# Reading a binder interface, one replacement at a time

A tryptophan on a loop of the target is the landmark of this site. It is broad, flat and mostly greasy, and the same loop continues into a histidine and a positively charged arginine, so a binder here must offer both packing surface and charge. The target is a DUF488 domain-containing protein from Thermodesulfobacteriota. The binder is a 92-residue minibinder built mainly of helices.

All structures and outcomes here are computed, and no experiment has tested them.

Target sequence: MSIENSFFSSKAPKERKVCIAKWHRNWSGPRAERFAPSDPNAVDWKAAYRKELESRFPTPSSLRLYLQEIEKRTPDPILCCFELNPEECHRRVLAAFIKENINLDVPEWNGRRHDGQFSLLP

Starting binder sequence: MKNLSKKEQKKILKEVLDEAEKKVKKMKDNKYPHRDEVYEIFYDLQEEKDEEIVDYAEERLSAYIDSQRPIGNFEEFQEKILKEIRKLKKQL

Backbone model:
């Protein structure tokens, strides 16, 4: 099983992208709703999201089953939210949760956002 | 993306930023995180404009966007984003 994180506008393959944001009004692709925060607007949203994941996935088996459901629909899924900086996004909290519970690395998708030609602008 | 001169790239970037500014001005205080709403604007612009230049504009603003709370004082957030867009336009 290969699973990665990214942001919606990245160059990652569109067919692998899976939405983990609670709201993305223009997203027509697959969603992993149980990975979306229920209240992304909470003041302590990272801590709240971590507790939410623990409640939704109380055992390693429950987390594995959900990941298998996601992969059935979207092989080698790339879990996406909006923020370009993963440290400001719930996807980094999710990656840590997955690593801690089932020892699976969820790296940021390693691709270029720009193809290099645009680097000529200030 | 086509082989564009620096002058052409700057012109298109200004057009992208002008359109982004219009859309941010029309933003309304809804239940969506303010940060996500700005990113939705850039996501839509990728379909309307040169994708690579839109991505550049988004990247240049992303450090600022990501530093904001997901939701907060809407008018303050909106004005700060507009100010950053205008600042980037002045650098052209």
């Amino acid at each position: 099983m290969s699973i990665e994180n990214s942001f919606f506008s990245s160059k990652a393959p569109k067919e692998r992208k899976v939405c983990i944001a609670k709201w993305h009004r223009n997203w027509s692709g697959p969603r992993a709703e149980r990975f979306a925060p229920s209240d992304p607007n909470a003041v302590d949203w990272k801590a709240a999201y971590r507790k939410e994941l623990e409640s939704r996935f109380p055992t390693p088996s429950s987390l594995r089953l959900y990941l298998q459901e996601i992969e059935k629909r979207t092989p080698d899924p790339i879990l996406c939210c909006f923020e370009l900086n993963p440290e400001e996004c719930h996807r980094r909290v999710l990656a840590a949760f997955i690593k801690e519970n089932i020892n699976l690395d969820v790296p940021e998708w390693n691709g270029r956002r720009h193809d290099g030609q645009f680097s000529l602008l200030p | 993306m086509k082989n564009l001169s620096k002058k052409e790239q700057k012109k298109i970037l200004k057009e992208v930023l002008d359109e982004a500014e219009k859309k941010v001005k029309k933003m309304k205080d809804n239940k969506y995180p303010h940060r996500d709403e700005v990113y939705e604007i850039f996501y839509d612009l990728q379909e309307e404009k040169d994708e690579e230049i839109v991505d550049y504009a988004e990247e240049r603003l992303s450090a600022y966007i990501d530093s904001q709370r997901p939701i907060g004082n809407f008018e303050e957030f909106q004005e700060k984003i507009l100010k950053e867009i205008r600042k980037l336009k002045k650098q052209l």

The landmark is W23, followed by H24 and R25. In the starting model, the binder's Y32 and P33 pack on W23, its E37 forms a salt bridge with R25, and its E40 hydrogen-bonds to H24. Each mutant below is compared with the template, the best design so far. A mutant predicted to be better becomes the new template; otherwise the template stays. Every replacement is in the binder.

## 1. Y32M + D36Y + E52D

Position 32 lies in a loop, 36 on helix 2 and 52 on helix 3. How does the starting design respond to all three replacements?

Prediction: a gain, so this mutant becomes the template. D36 packs on the target's F82 but sits close to E83, which is also negative. Y36 packs on F82, W23 and P40. M32 stays on W23 but leaves R25, while position 52 exchanges a like-charge neighbor, D115, for a salt bridge with K11. Easing the charge clash while adding an aromatic ring probably helps, though the three replacements are not separated.

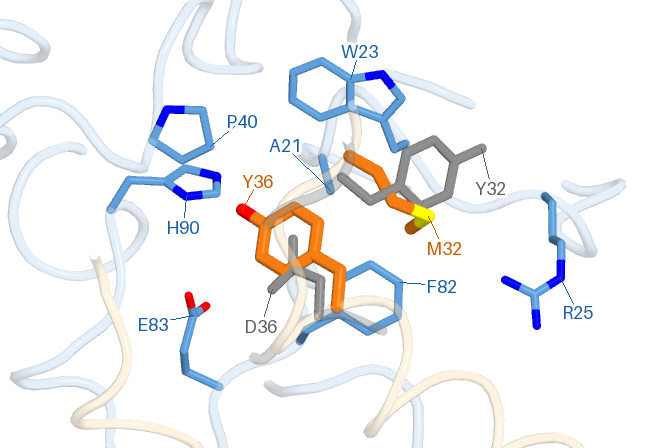
Y32M and D36Y, with the old side chains gray, the new ones orange and the target's residues, including W23, R25, F82 and E83, blue. Here and below, any dashes link polar atoms that lie close in one sampled model; the text follows the consensus of the predictions, so the two can differ.

## 2. E37D

E37 is on helix 2 and forms a salt bridge with the target's R25. What if it becomes aspartate, with the same charge but a shorter side chain?

Prediction: a large loss; the template stays. The model no longer settles on a placement for the mutant, so there are no new contacts to read. Since the charge is unchanged, the likely problem is reach.

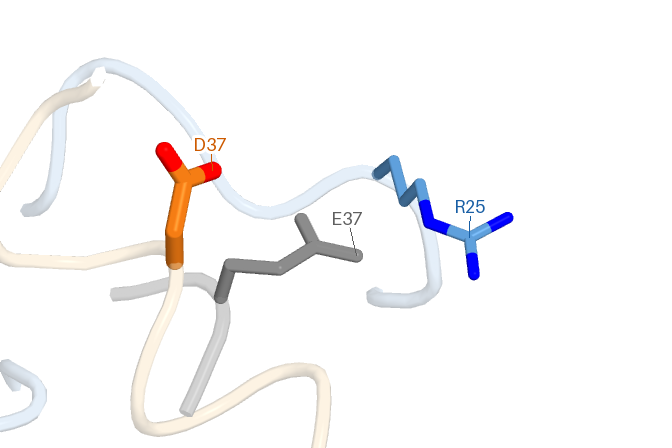
E37D beside the target's R25.

## 3. Q46Y

Q46, also on helix 2, faces the target's S9. Does a large aromatic side chain suit this spot?

Prediction: the loss is large, and the template is kept. Q46 packs on S9 and hydrogen-bonds to its backbone. With Y46, the binder has no reliable position on the target. Tyrosine is much bulkier than glutamine, so crowding is a reasonable guess, but the model does not show it directly.

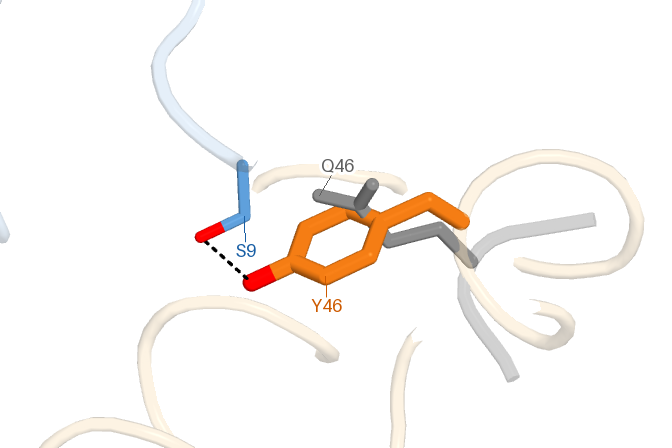
Q46Y beside the target's S9.

## 4. S62N

S62 is a small residue on helix 3, packed on the target's L84. What does a change to asparagine do?

Prediction: again a large loss, with no change of template. N62 still packs on L84, and the only recorded casualty is the contact between the binder's Y39 and that same leucine. Asparagine's extra bulk may disturb the packing here, but the contacts explain little of so large an effect.

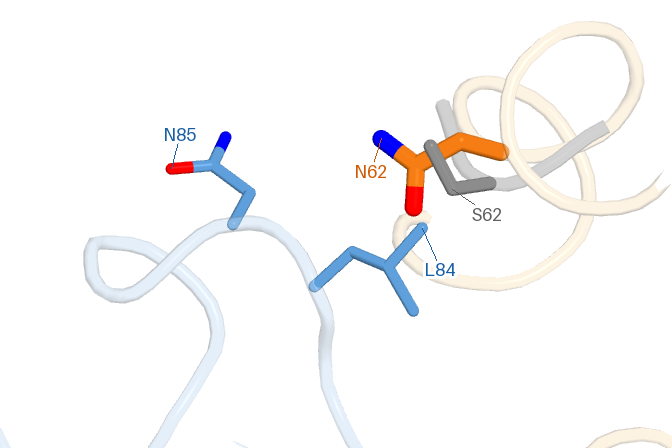
S62N near the target's L84 and N85.

## 5. Y39L + D52S + R69Y

These positions fall on helix 2, helix 3 and a loop. What happens when all three change together?

Prediction: this mutant takes a large loss, and the template remains. Y39 packs on F82, E83 and L84; L39 keeps only F82. D52 gives up its salt bridge with K11, and S52 merely grazes F118. R69 packs on W45, forms salt bridges with E83 and E88, and hydrogen-bonds to the backbone of E88; Y69 has only a faint contact with N41. Nearby, Y36 gains a hydrogen bond to E83 but leaves W23. The loss of charge at 52 and 69 probably matters, though the shares cannot be divided.

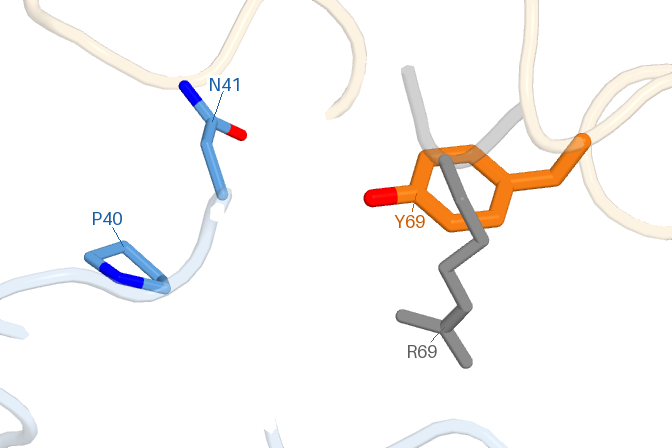
R69Y near the target's P40 and N41, with the old binder laid onto the new pose.

## 6. E37Y + D66S

E37 pairs with the target's R25. D66, on helix 3, packs on E83 and E88 and hydrogen-bonds to the backbone of L84 and N85. Can tyrosine and serine stand in?

Prediction: a large loss, leaving the template as it was. The predicted complex has no dependable arrangement, so neither new side chain can be assigned a contact. Tyrosine carries no negative charge to offer R25, which is a likely part of the cost; the effect of D66S remains unknown.

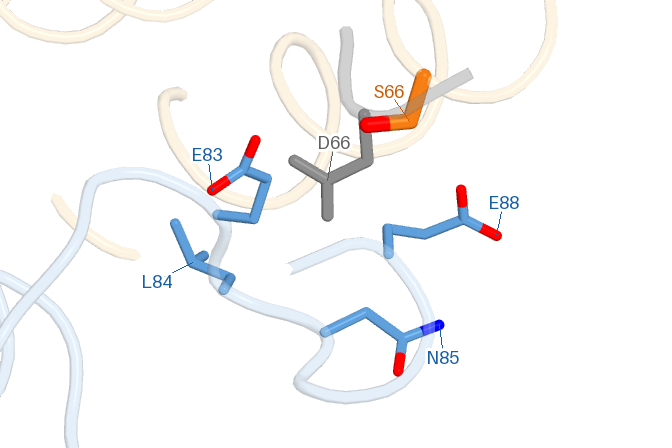
D66S near the target's E83, L84, N85 and E88.

## 7. Y43F + R69Y + Q91L

Y43 is on helix 2, R69 in a loop and Q91 on helix 4. How does the template take this trio?

Prediction: large, and a loss. The template stays. Beforehand, Y43 packs on F8, S9 and H24, R69 engages W45, E83 and E88, and Q91 only brushes L121. Afterward, the model cannot place the binder with confidence. Removing a positive charge that faces two acidic residues is the likeliest cause, but the other replacements share the blame until tested apart.

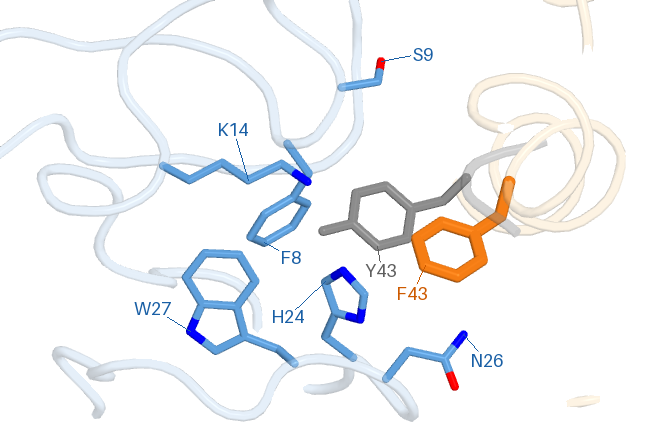
Y43F near the target's F8, S9, H24 and N26.

## 8. R69K

Is a positive charge all that position 69 needs? Lysine keeps the charge but lacks arginine's broad, flat end group.

Prediction: it is not enough, and the loss is large. The template is unchanged. R69 packs on W45, bridges to E83 and E88, and hydrogen-bonds to the backbone of E88. With lysine, no trustworthy pose emerges. Arginine can form more hydrogen bonds at once than lysine, which plausibly explains the difference.

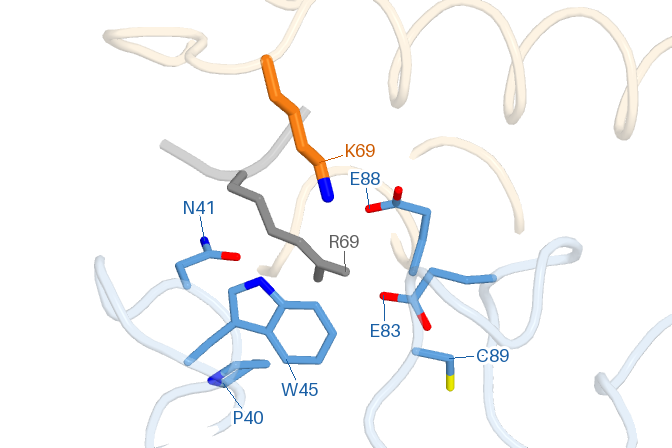
R69K among the target's P40, N41, W45, E83 and E88, with the variant laid onto the earlier design's pose.

## 9. Y36D + E51D

The first replacement restores the starting residue at 36. The second shortens E51, a helix 3 residue that forms a salt bridge with the target's K11. What is the combined effect?

Prediction: a loss, and a large one, so the template holds. Y36 packs on W23, P40 and F82, and the mutant's placement is too uncertain to show what replaces those contacts. Aspartate would give up the aromatic surface and return a negative charge to the neighborhood of E83. That may account for part of the result, but E51D could contribute too.

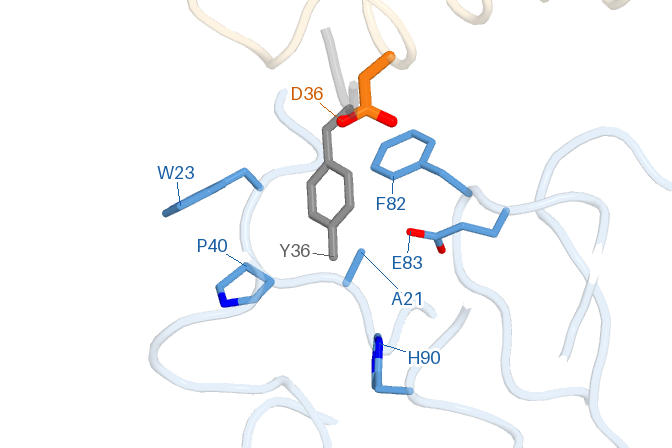
Y36D near the target's W23, P40, F82 and E83.

## 10. M1Q + E37G + R69M

M1, in the loop at the start of the chain, has no lasting contact in the template. E37 and R69 both hold salt bridges. What follows from changing all three?

Prediction: the template survives, because the mutant suffers a large loss. E37 pairs with R25, and R69 with E83 and E88; glycine and methionine have no charge with which to replace either. That probably explains much of the failure to find a steady pose, although no single replacement is isolated.

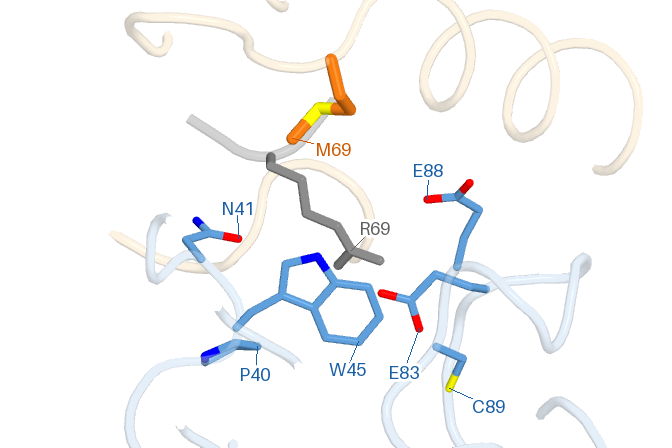
R69M among the target's P40, N41, W45, E83 and E88, with the variant laid onto the earlier design's pose.

## 11. E40D + E51D

Both replacements keep the negative charge and shorten the side chain, one on helix 2 and one on helix 3. Does the charge suffice?

Prediction: no; a large loss, and the template stays. E40 packs on H24, R25 and F82 and hydrogen-bonds to H24 and to the backbone of R25. D40 has a salt bridge with R25 instead. E51 bridges to K11, whereas D51 finds no lasting partner. Y43 also leaves S9. Shorter reach fits both changes, but the pair cannot be split.

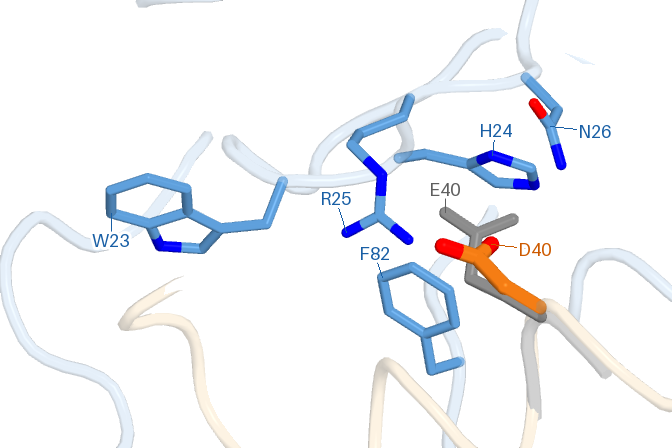
E40D near the target's W23, H24, R25 and F82.

## 12. Y39M

Y39, on helix 2, packs on the target's F82, E83 and L84. Can flexible, greasy methionine do the job of an aromatic ring?

Prediction: a large loss, with the template retained. M39 keeps F82 and E83 but drops L84. Elsewhere E40 leaves F82 and Y43 leaves S9, while Y36 gains packing and a hydrogen bond with E83. The missing ring is a sensible suspect, yet these mixed changes do not fully explain the size of the loss.

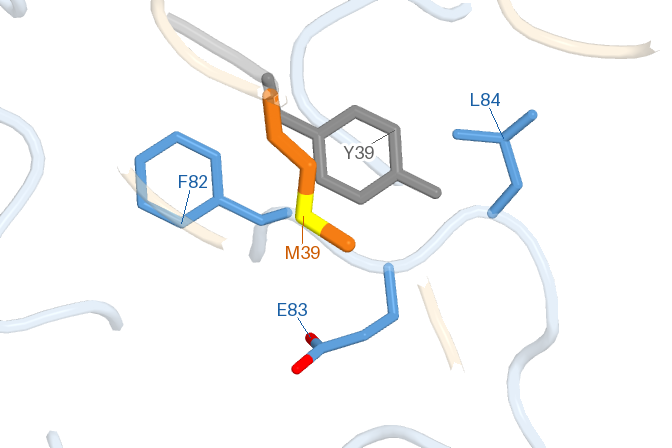
Y39M beside the target's F82, E83 and L84.

## 13. Q91L

Q91 is on helix 4, with only a faint contact to the target's L121. What does leucine do there on its own?

Prediction: a gain, and this mutant is the new template. L91 packs on P122. Around it, K10 reaches L120, L13 packs on L121, and Y56 hydrogen-bonds to the backbone of L121, though R69 loses its salt bridge with E88. A nonpolar side chain suits this greasy end of the target. The result also suggests that Q91L was not what sank mutant 7.

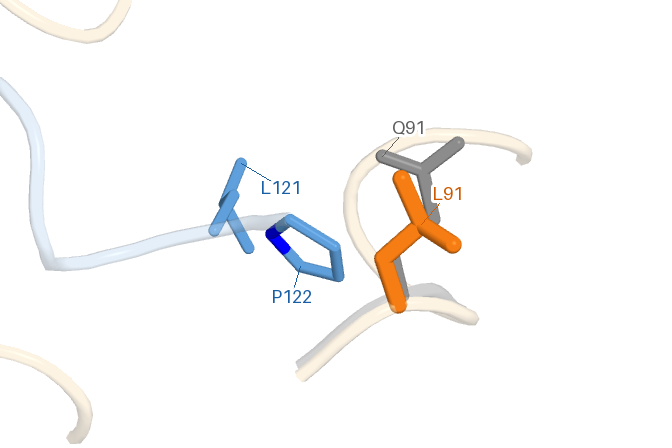
Q91L near the target's L121 and P122.

## 14. R35N + Y56S

R35 is on helix 2 and Y56 on helix 3. What is the effect of trimming both?

Prediction: no real change, so the template stays. R35 hydrogen-bonds to N41 and to the backbone of P40 and bridges to E83; N35 keeps only N41. Y56 packs on H114, F118, L120 and L121 and bonds to the backbone of L121, while S56 just grazes F118. Meanwhile R69 gains a hydrogen bond to N41 and a salt bridge with E88, which may offset some of what is lost.

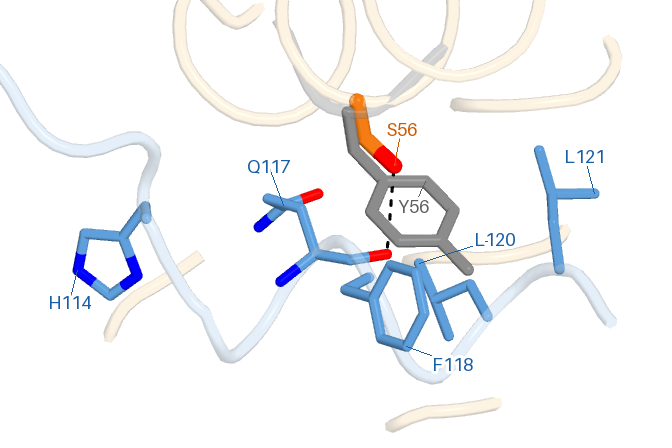
Y56S near the target's H114, F118, L120 and L121.

## 15. N30S + P70Y

Both positions are in loops. N30 has no lasting contact, and P70 packs on the target's V43. How does the pair fare?

Prediction: a gain, and the template is updated. Y70 still packs on V43 and adds a hydrogen bond to W45, while S30 only skims R25. Y36 now packs on and hydrogen-bonds to E83, although D66 loses its packing on E83 and its bond to the backbone of L84. Tyrosine's side chain can hydrogen-bond and proline's cannot, so P70Y is the likelier contributor, but N30S came with it.

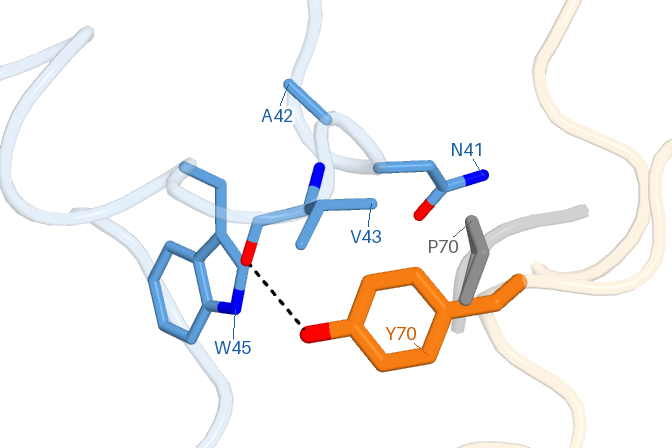
P70Y near the target's N41, V43 and W45.

## 16. R69N + L92M

R69 returns to the test, now as asparagine, together with L92 near the end of the chain. What happens?

Prediction: a large loss; the template stands. R69 packs on N41 and W45, hydrogen-bonds to the backbone of P40 and E88, and bridges to E88. N69 keeps none of this, and M92 loses L92's packing on L121. D66 regains E83 and bonds to the backbone of L84 and N85, evidently without making up the difference. Asparagine is short and uncharged, which fits the loss, with L92M as a possible accomplice.

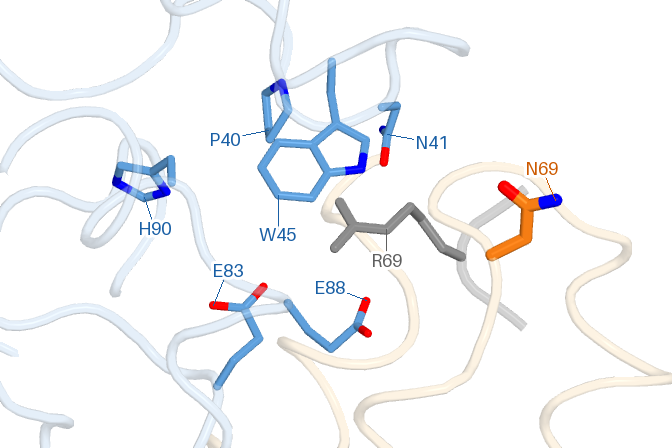
R69N near the target's P40, N41, W45, E83 and E88.

## 17. K10L + E58L + L91I

These sit on helices 1, 3 and 4. Do greasy side chains at all three improve the template?

Prediction: a plain loss, so they are not carried forward. L10 swaps packing on L120 for a faint touch of L121. L58 stays on L84 but loses E58's hydrogen bond to S9, and I91 lets go of P122. Y39 also leaves E83 and L84. Leucine cannot replace the hydrogen bond to S9, a probable but unisolated part of the cost.

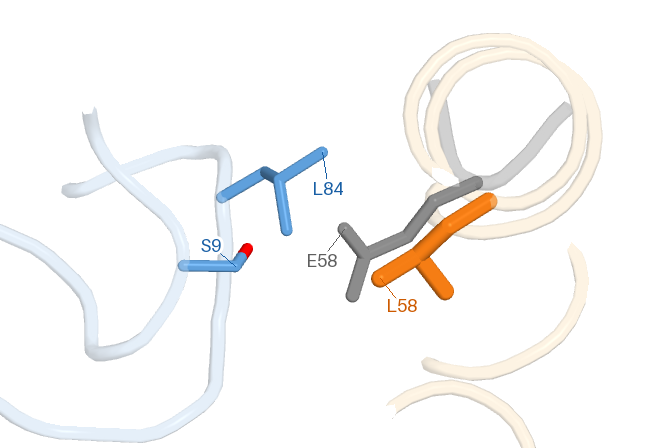
E58L near the target's S9 and L84.

## 18. Y56M

Here position 56 changes alone. Does the tyrosine matter?

Prediction: hardly, as the mutant comes out level with the template, which stays. Y56 packs on F118, L120 and L121 and hydrogen-bonds to the backbone of L120 and L121. M56 packs on H114 and L120 only, and M1, K6 and K10 each lose a contact nearby. Methionine's nonpolar side chain may preserve enough packing, but serine was also tolerated in mutant 14, so this position seems simply forgiving.

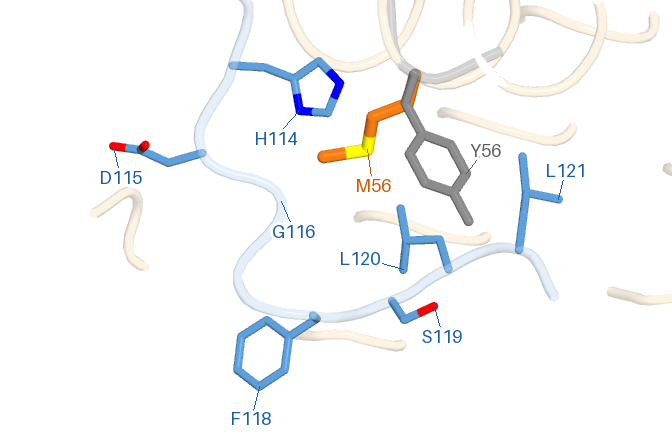
Y56M near the target's H114, F118, L120 and L121.

## 19. E58W + R69A

One replacement adds a large aromatic ring on helix 3; the other cuts the loop arginine to a stub. What is the result?

Prediction: a large loss, and the template is kept. W58 still packs on L84 but loses the hydrogen bond to S9. A69 makes no lasting contact in place of R69's links to P40, N41, W45 and E88. Y36 also loses its hydrogen bond to E83. Alanine offers neither charge nor reach, so R69A is a likely contributor, with E58W unresolved.

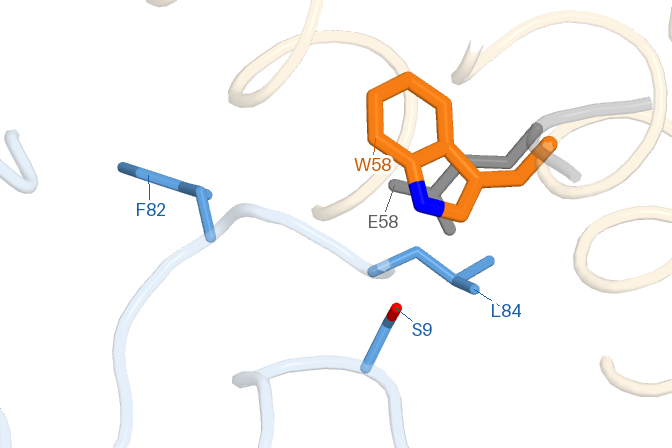
E58W near the target's S9, F82 and L84.

## The best design

The best design overall is mutant 15. It carries N30S, Y32M, D36Y, E52D, P70Y and Q91L, and its predicted gain over the starting design is large.

Final binder sequence: MKNLSKKEQKKILKEVLDEAEKKVKKMKDSKMPHRYEVYEIFYDLQEEKDEDIVDYAEERLSAYIDSQRYIGNFEEFQEKILKEIRKLKKLL

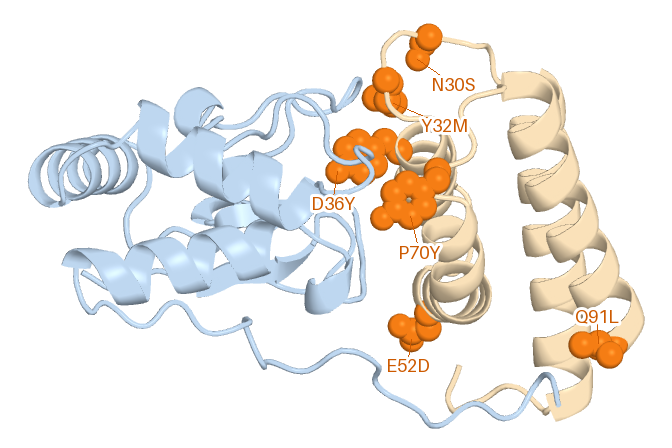
The whole final complex, with the target pale blue, the binder pale orange and the side chains that differ from the start shown as orange spheres.

## What this target wants from a binder

The predictions favor arginine at 69 above all. Every substitute tried there came with a large loss, and lysine failed alone, so positive charge by itself is not enough beside E88 and W45.

They also favor glutamate at 37, long enough to reach R25; aspartate failed there alone. Glutamate at 40 and 51 looks similarly useful opposite H24, R25 and K11, though those replacements were only tested in company. Avoid shortening these acids on the assumption that charge is all that counts.

Along helix 2, tyrosine at 39 is favored over methionine against F82 and L84, and tyrosine at 36 appears better than aspartate near W23 and E83, with the doubt that its partners changed too. Keep glutamine at 46 by S9 and small serine at 62 by L84. Glutamate at 58 looks preferable to leucine or tryptophan, but neither was tried alone.

At the edges, leucine at 91 suits P122, and tyrosine at 70 probably suits V43 and W45. Position 56 tolerates change, so it is a poor place to seek large gains. The broad lesson is to match charge with sufficient reach, place aromatic rings where the target offers greasy surface, and avoid adding bulk where a small or polar side chain already fits.